# Design review: a minibinder against a thiol:disulfide interchange protein

The target is a thiol:disulfide interchange protein from Cytophagales.

Target sequence: MRNSVILLLLIAVISCQPKKESFLSKVQLTDLKGETLDSEQFSNKVVILNLWATWCNPCIKEMPDLVEMEKELPEDFVLILASDESLEKIQQFIERRSFDLSFTQIQTSVESLGVYSLPTTFIIGKEGQLLETLVGARKWDSPEQIEQLKTYLK

Starting binder sequence: DVIDRLVNSDEDVDIDWDEFEDIYEEMKDDPEMRRLFEEVDRETKYTGTFRFQRRYNRRLRRIARRRGYRGLRR

Computed backbone of the complex, before any changes:
């Protein structure tokens, strides 16, 4: 009887571990339907989080390269584009431009993430840790950039 | 209409890039509009700051208000 109670308490303690705070856990995203995306669904993925806005010409200019990059990356990667603008503004812009990309709204203050210019891209490791902050538009589909991204899997 | 929002709103109006290009195409005969577009194109080649975006929106509003008033005059 006492040994069974001790075992149950040990199991409960193990099962009730607090969630580790990570960079990814600070990022709150909603999908285009307005539903919150749980950061845990990106567990074991390298997350490429691209911050953009509808007023940001260099953000828009690099989107075709992001489309091509996503085709070249292993399934270990997930590419998410996030804007802090209203869902209506994001949806209206996307409807005028047919990019095959995963668009979201970010609820987290981009200033609280240290972002003052766009585009800014965070590379987030499989454990939710920030690996790199990349500021400015880039040739995402270049062989050099693709090779560099794949090093984050190692 | 985005031009109506720019001219008649007391609040800052956030315009997207497609709207900015549409306004430019309508007003490109205005030398001040051409200079604004050239500056934006040059300054936002690789990045855009939130501060710069607010600044060019204000200039755009001033241009649109001047032309909107002139457009009402026959």
């Amino acid at each position: 009887m006492r040994n069974s109670v001790i075992l149950l308490l040990l199991i409960a303690v193990i099962s009730c571990q607090p969630k580790k705070e990570s960079f990814l856990s600070k990022v709150q995203l909603t999908d285009l339907k307005g539903e919150t995306l749980d950061s845990e669904q990106f567990s074991n993925k390298v997350v490429i989080l691209n911050l953009w806005a509808t007023w940001c010409n260099p953000c828009i200019k690099e989107m075709p390269d992001l489309v091509e990059m996503e085709k070249e990356l292993p399934e270990d990667f997930v590419l998410i584009l996030a804007s802090d603008e209203s869902l209506e503004k994001i949806q209206q812009f996307i409807e005028r431009r047919s990019f095959d990309l995963s668009f979201t709204q970010i609820q987290t203050s981009v200033e609280s993430l240290g972002v003052y210019s766009l585009p800014t891209t965070f590379i987030i490791g499989k454990e939710g840790q920030l690996l790199e902050t990349l500021v400015g538009a880039r040739k995402w589909d270049s062989p050099e950039q693709i090779e560099q991204l794949k090093t984050y899997l190692k | 209409d985005v031009i109506d929002r720019l001219v008649n709103s007391d609040e800052d109006v956030d315009i997207d890039w497609d709207e900015f290009e549409d306004i430019y195409e309508e007003m490109k005969d205005d030398p001040e509009m051409r200079r604004l577009f050239e500056e934006v194109d040059r300054e936002t080649k690789y990045t855009g700051t939130f501060r710069f975006q607010r600044r060019y929106n204000r200039r755009l509003r001033r241009i649109a208000r001047r032309r909107g008033y002139r457009g009402l005059r026959r």

Every structure and every effect on binding described here comes from computation, not from experiment.

## The surface around target Trp55 and Leu118

The first variant carries F50Y. Binder Phe50, in helix 4, lies against target Trp55, Val110, Tyr116 and Leu118 and shares a backbone hydrogen bond with Tyr116. The change is expected to raise affinity, and this variant becomes the current lead. Tyrosine keeps those contacts, while binder Trp17 now also rests on target Trp55. The added hydroxyl has no evident bonding partner, so the gain may reflect a small adjustment in fit.

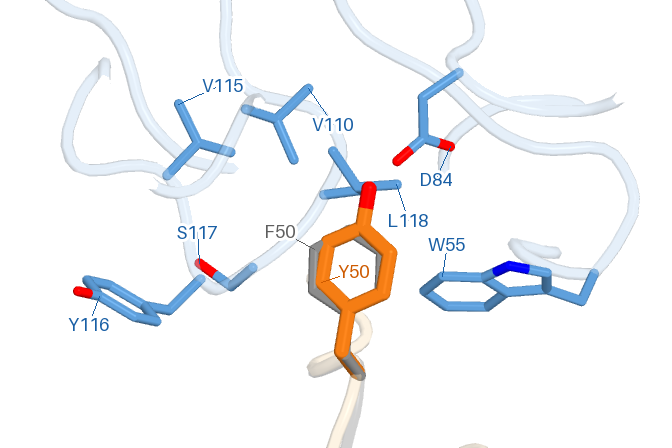
F50Y, with the old side chain in gray, the new one in orange, and target residues including Trp55, Val110, Tyr116 and Leu118 in blue. The close-ups each come from a single predicted structure, whose polar contacts are dashed; some don't hold up in repeat predictions, and the text doesn't count them.

T47A shortens a binder loop residue that grazes target Pro58, Ser117, Leu118, Pro119, Val135 and Gly136. Predicted affinity seems about the same as that of the current lead, which keeps Thr47. Alanine retains most of these light contacts, suggesting that the threonine side chain adds little at this stage.

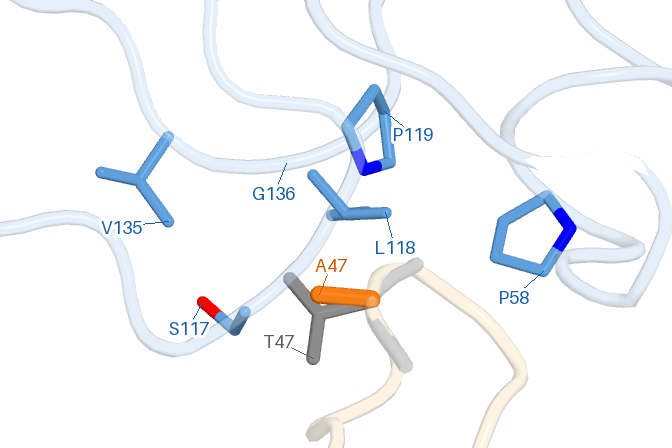
T47A beside target Pro58, Ser117, Leu118 and Pro119.

Y50I replaces the binder ring that meets target Trp55, Val110, Tyr116 and Leu118. Should it be made, recognition is predicted to continue largely unaltered, so Tyr50 stays. Isoleucine packs only against Trp55, and binder Tyr56 loses its hydrogen bond to that residue's backbone. A salt bridge gained between binder Asp41 and target Lys61 may compensate.

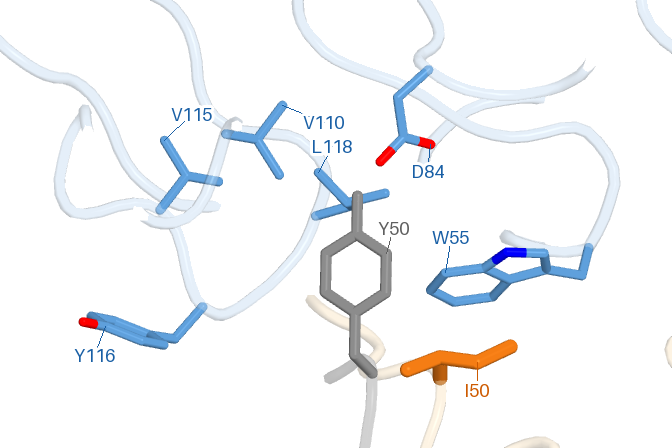
Y50I among target Trp55, Val110, Tyr116 and Leu118.

## The target's basic helix and Trp55

E19S removes a charge from binder helix 2, where Glu19 only brushes target Lys89. Against the current lead, predicted binding is weaker, and the change is dropped. Serine lightly touches target Arg96, whose salt bridge with binder Asp16 gives way to one with binder Asp22. Losing an acid near this positively charged helix may account for the cost.

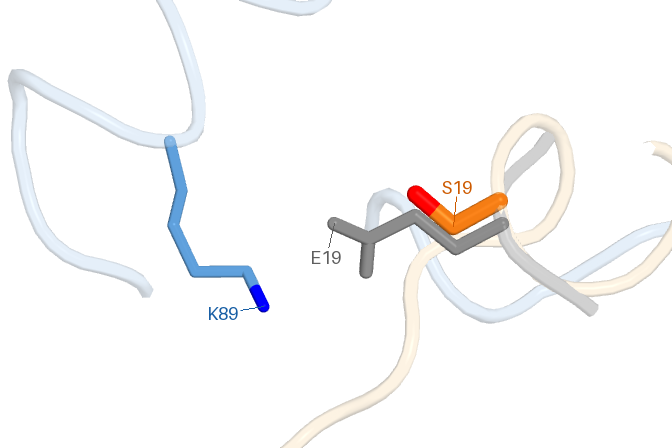
E19S near target Lys89.

Q53H alters a residue in binder helix 4 that leans on target Trp55. Introduced into the current lead, it produces a large loss in computed binding and is not kept. Histidine still contacts Trp55, but the hydrogen bond from binder Tyr56 to the Trp55 backbone disappears. Y50I loses that bond without penalty, so the contacts do not explain the size of this drop.

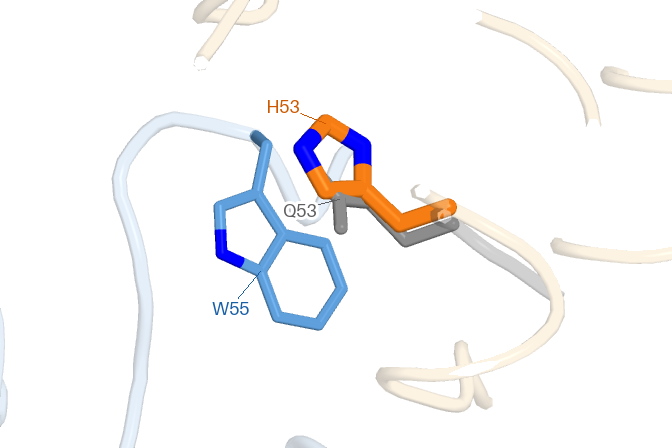
Q53H beside target Trp55.

D18V replaces a binder aspartate that packs against target Arg96 and forms salt bridges with Arg96 and Arg97. Following the change, the modelled complex is less stable, and Asp18 stays. Valine touches both arginines but cannot pair with their charges, a likely source of the loss. Binder Trp17 also leaves target Trp55 and binder Tyr50 leaves target Tyr116, although binder Asp41 gains a salt bridge to target Lys61.

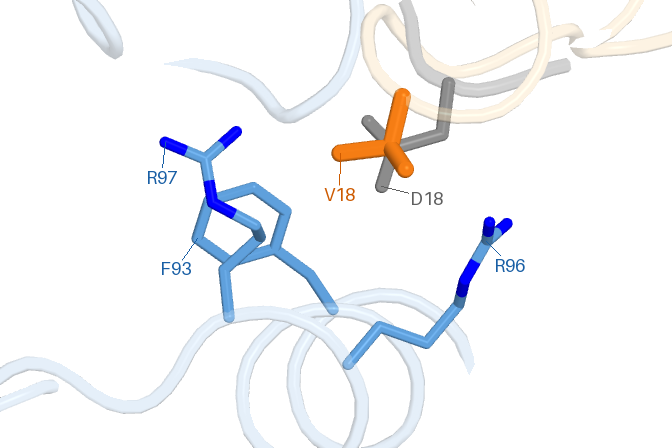
D18V with target Phe93, Arg96 and Arg97.

E19M puts a long, nonpolar side chain in place of the binder glutamate that skims target Lys89. It is expected to lower affinity and is set aside. Methionine finds no lasting contact with the target. Since a small polar replacement also fares worse, the missing negative charge is the simplest common explanation.

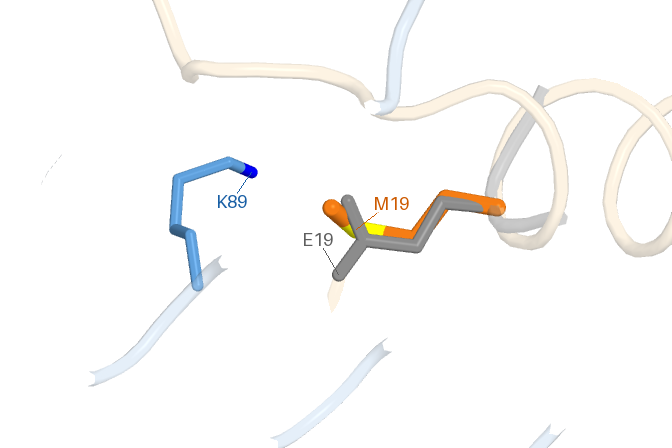
E19M near target Lys89.

## The binder loop and helix 4, facing target Pro58 and Ser117

The next variant combines T44A, T49S and Q53H. Binder Thr44 grazes target Pro58, binder Thr49 rests on target Ser117, and binder Gln53 lies on target Trp55. Predicted affinity appears far lower than that of the current lead, and none of the changes is kept. The variant cannot be placed reliably on the target, so its contacts are unknown. Q53H is the main suspect, given its effect alone.

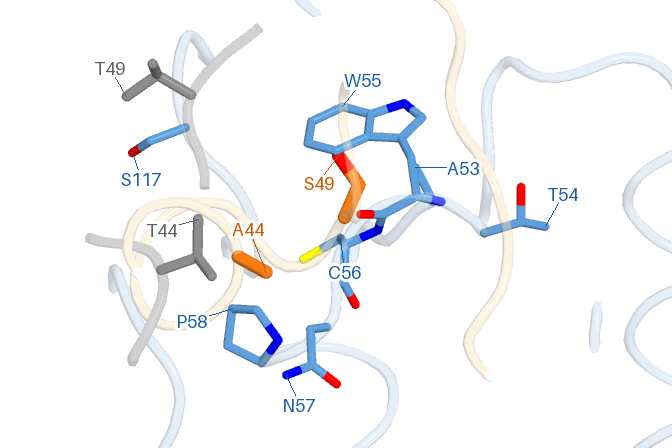
T49S and T44A, with the variant laid onto the earlier design's pose, near target Trp55, Pro58 and Ser117.

G48I adds a side chain where binder Gly48 offers only a backbone hydrogen bond to target Leu118. Should it be made, recognition is predicted to improve, and this variant becomes the current lead. Isoleucine keeps the bond and settles against target Trp55, Cys56 and Pro58. Covering this nonpolar patch probably outweighs the lost packing between binder Trp17 and target Trp55.

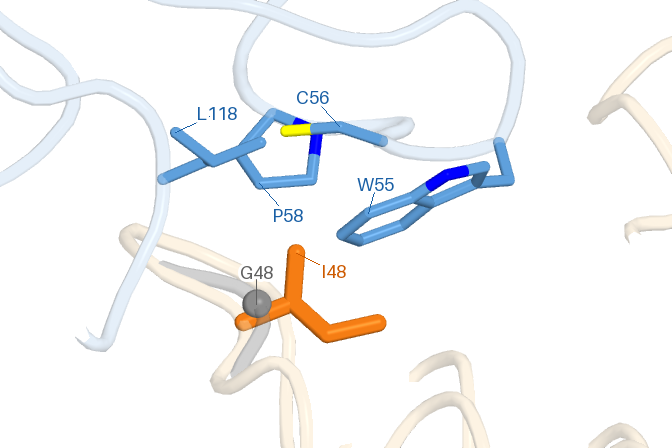
G48I with target Trp55, Cys56, Pro58 and Leu118.

K45E reverses the charge of a binder loop residue in glancing contact with target Pro58. Against the current lead, computed binding is roughly equivalent, and Lys45 stays. Glutamate makes the same faint contact, so charge seems to matter little here.

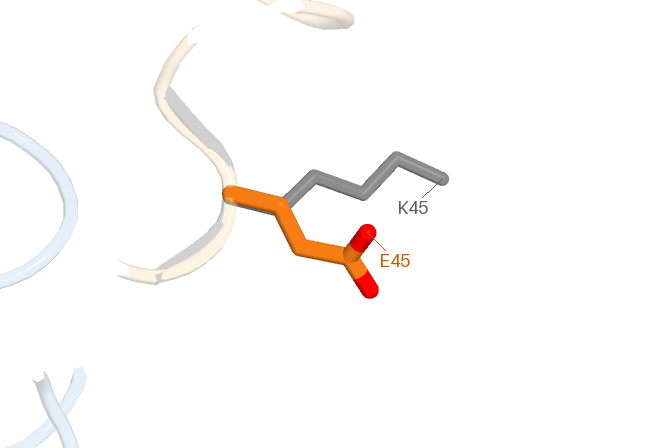
K45E, with no target residue close enough to be drawn.

T49S removes a methyl group from the binder threonine resting on target Ser117. Introduced into the current lead, it produces little net change in predicted binding and is not adopted. Serine only brushes target Trp55, Tyr116 and Ser117. Binder Trp17 regains its packing on target Trp55, while binder Glu19 loses the salt bridge it makes with target Lys89 in the current lead. These shifts may cancel.

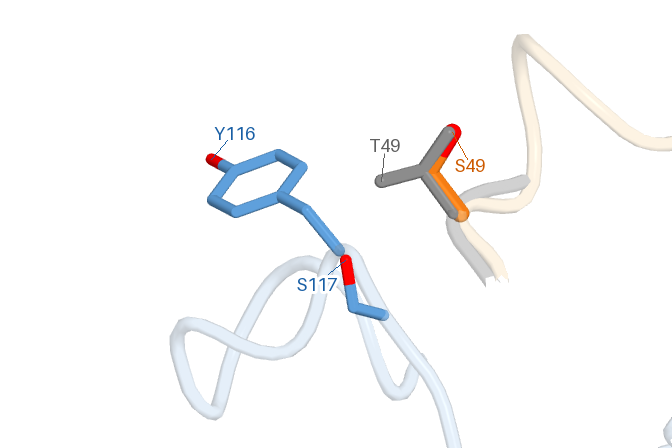
T49S beside target Tyr116 and Ser117.

K45Q neutralizes the binder lysine at the edge of target Pro58. Following the change, the modelled complex is about equally stable, and the current lead stands. Glutamine's contact with Pro58 is just as slight. Positive, negative and neutral side chains perform alike, which suggests a peripheral position.

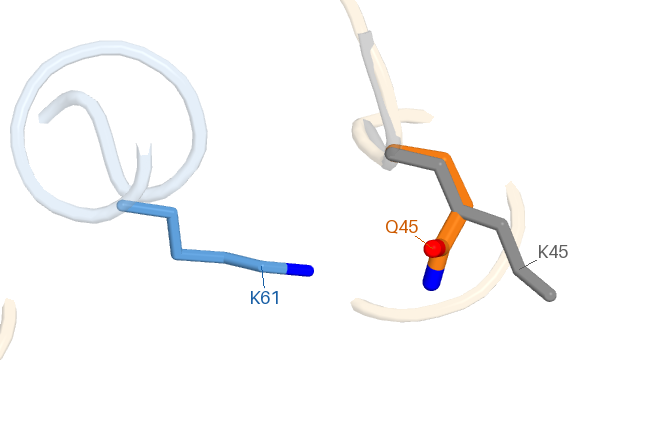
K45Q with target Lys61.

Y50N substitutes a small amide for the binder ring spanning target Trp55, Val110, Tyr116 and Leu118. It is expected to leave affinity essentially intact, and Tyr50 remains. Asparagine keeps only the Trp55 contact. Target Asn57 now hydrogen-bonds with binder Thr44 instead of binder Trp17, and binder Glu19 and Tyr56 lose their links to target Lys89 and Trp55, respectively. The contacts do not explain why these losses cost so little.

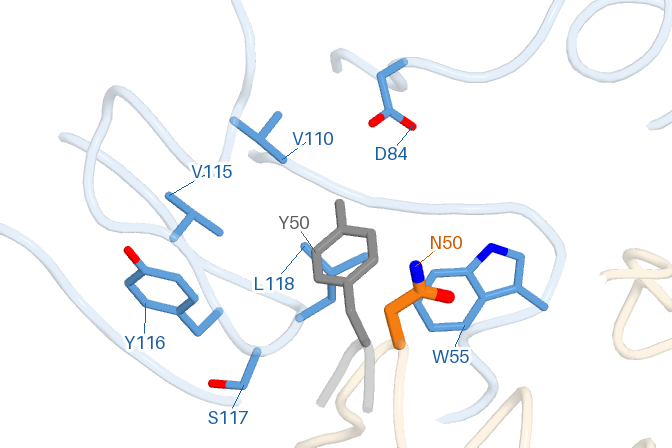
Y50N among target Trp55, Val110, Tyr116 and Leu118.

## Across target Thr54, Trp55 and Ala137

D16S, Y46D and Q53F come together in one variant. Binder Asp16 lies on target Thr54 and pairs with target Arg96, binder Tyr46 shares a backbone hydrogen bond with target Ala137, and binder Gln53 contacts target Trp55. Predicted affinity appears higher, and the variant becomes the current lead with all three changes.

Binder Ser16 keeps the packing but not the salt bridge, Asp46 keeps the backbone bond, and Phe53 sits against target Trp55, as binder Trp17 now does again. Binder Glu21 gains a salt bridge to target Arg97, while binder Asp18 loses its bridge to target Arg96. Phenylalanine may suit the tryptophan ring better than the more polar glutamine or histidine, but no variant isolates any of these changes.

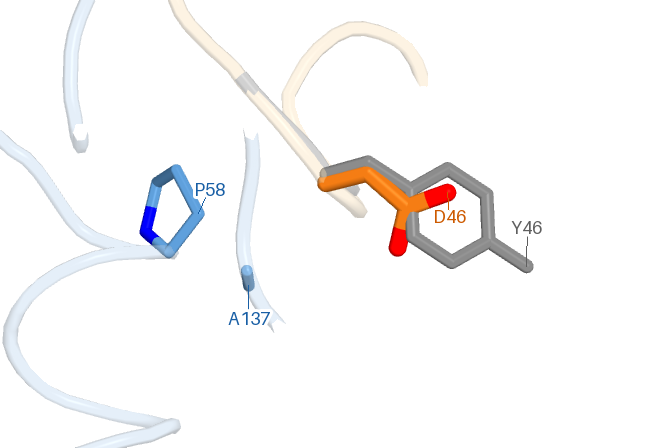
Y46D near target Pro58 and Ala137.

Y50Q places a flexible amide where binder Tyr50 meets target Trp55, Val110, Tyr116 and Leu118. Should it be made, recognition is predicted to deteriorate, so tyrosine is retained. Glutamine holds only Trp55. Binder Asp14 and Glu19 release target Lys89, and binder Thr47 loses a hydrogen bond to target Ser117, although binder Asp18 regains its bridge to target Arg96. Isoleucine and asparagine shed the same local contacts without penalty in earlier leads, so the cost may come from these wider shifts or the changed surrounding sequence.

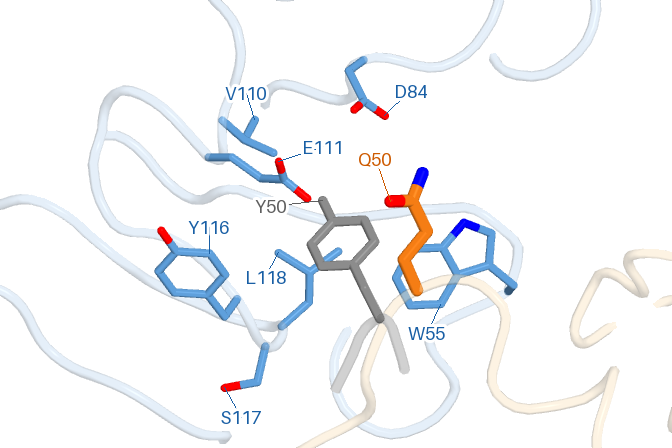
Y50Q among target Trp55, Val110, Tyr116 and Leu118.

Another variant joins I15V, K45Y and Y50H. Binder Ile15 skims target Trp55 and Lys89, binder Lys45 grazes target Pro58, and binder Tyr50 covers target Trp55, Val110, Tyr116 and Leu118. Against the current lead, predicted binding is far weaker, and the changes are discarded.

The binder shifts on the target. Its Val15 brushes target Trp55, its Tyr45 packs against target Pro58, and its His50 has no stable contact. Binder Phe52 moves onto target Trp55, and binder Arg5 approaches the like charge of target Lys89. Binder Asp46 and Thr47 lose their hydrogen bonds to target Ala137, Ser117 and Leu118. Unseating this loop plausibly explains the loss, but no single change can be blamed.

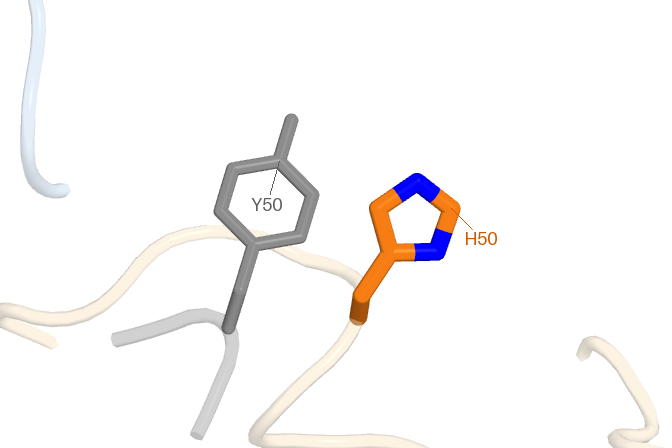
Y50H, with the old binder laid onto the new pose and no target residue close enough to be drawn.

## The whole interface

The best design carries D16S, Y46D, G48I, F50Y and Q53F. It is predicted to bind far better than the starting binder, and its interface is modelled with confidence.

Final binder sequence: DVIDRLVNSDEDVDISWDEFEDIYEEMKDDPEMRRLFEEVDRETKDTITYRFFRRYNRRLRRIARRRGYRGLRR

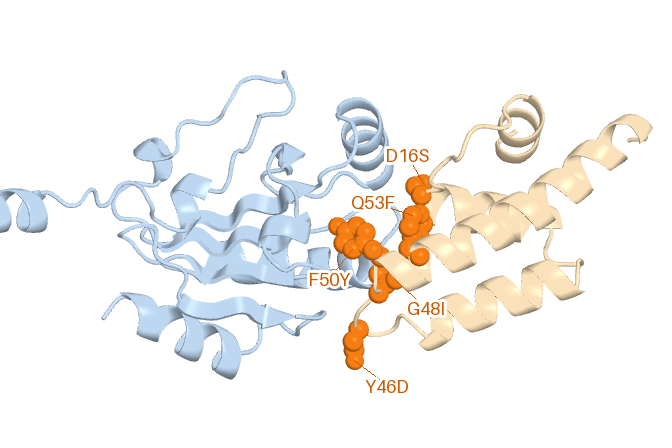
The final complex, with the target in pale blue, the binder in pale orange and the side chains that differ from the start as orange spheres.

The predictions favor a binder that surrounds target Trp55 with nonpolar and aromatic side chains, here Trp17, Ile48, Tyr50 and Phe53. Isoleucine over glycine at binder position 48 and tyrosine over phenylalanine at 50 each help alone, whereas Phe53 is supported only in combination. Position 50 tolerates isoleucine and asparagine in the leads where they are tried. Backbone hydrogen bonds from binder residues 17, 46, 48 and 50 to target Thr54, Ala137, Leu118 and Tyr116, respectively, appear to align this cluster, aided by hydrogen bonds from binder Thr47 and Tyr56.

The predictions also favor acids facing target Lys89, Arg96 and Arg97, supplied by binder Asp18, Glu19, Glu21 and Asp22. Binder position 45 accepts either charge, and position 49 accepts serine. The changes to avoid are neutral replacements at 18 or 19, histidine at 53, glutamine at 50, and combinations that pull the binder loop away from target Ser117, Leu118 and Ala137.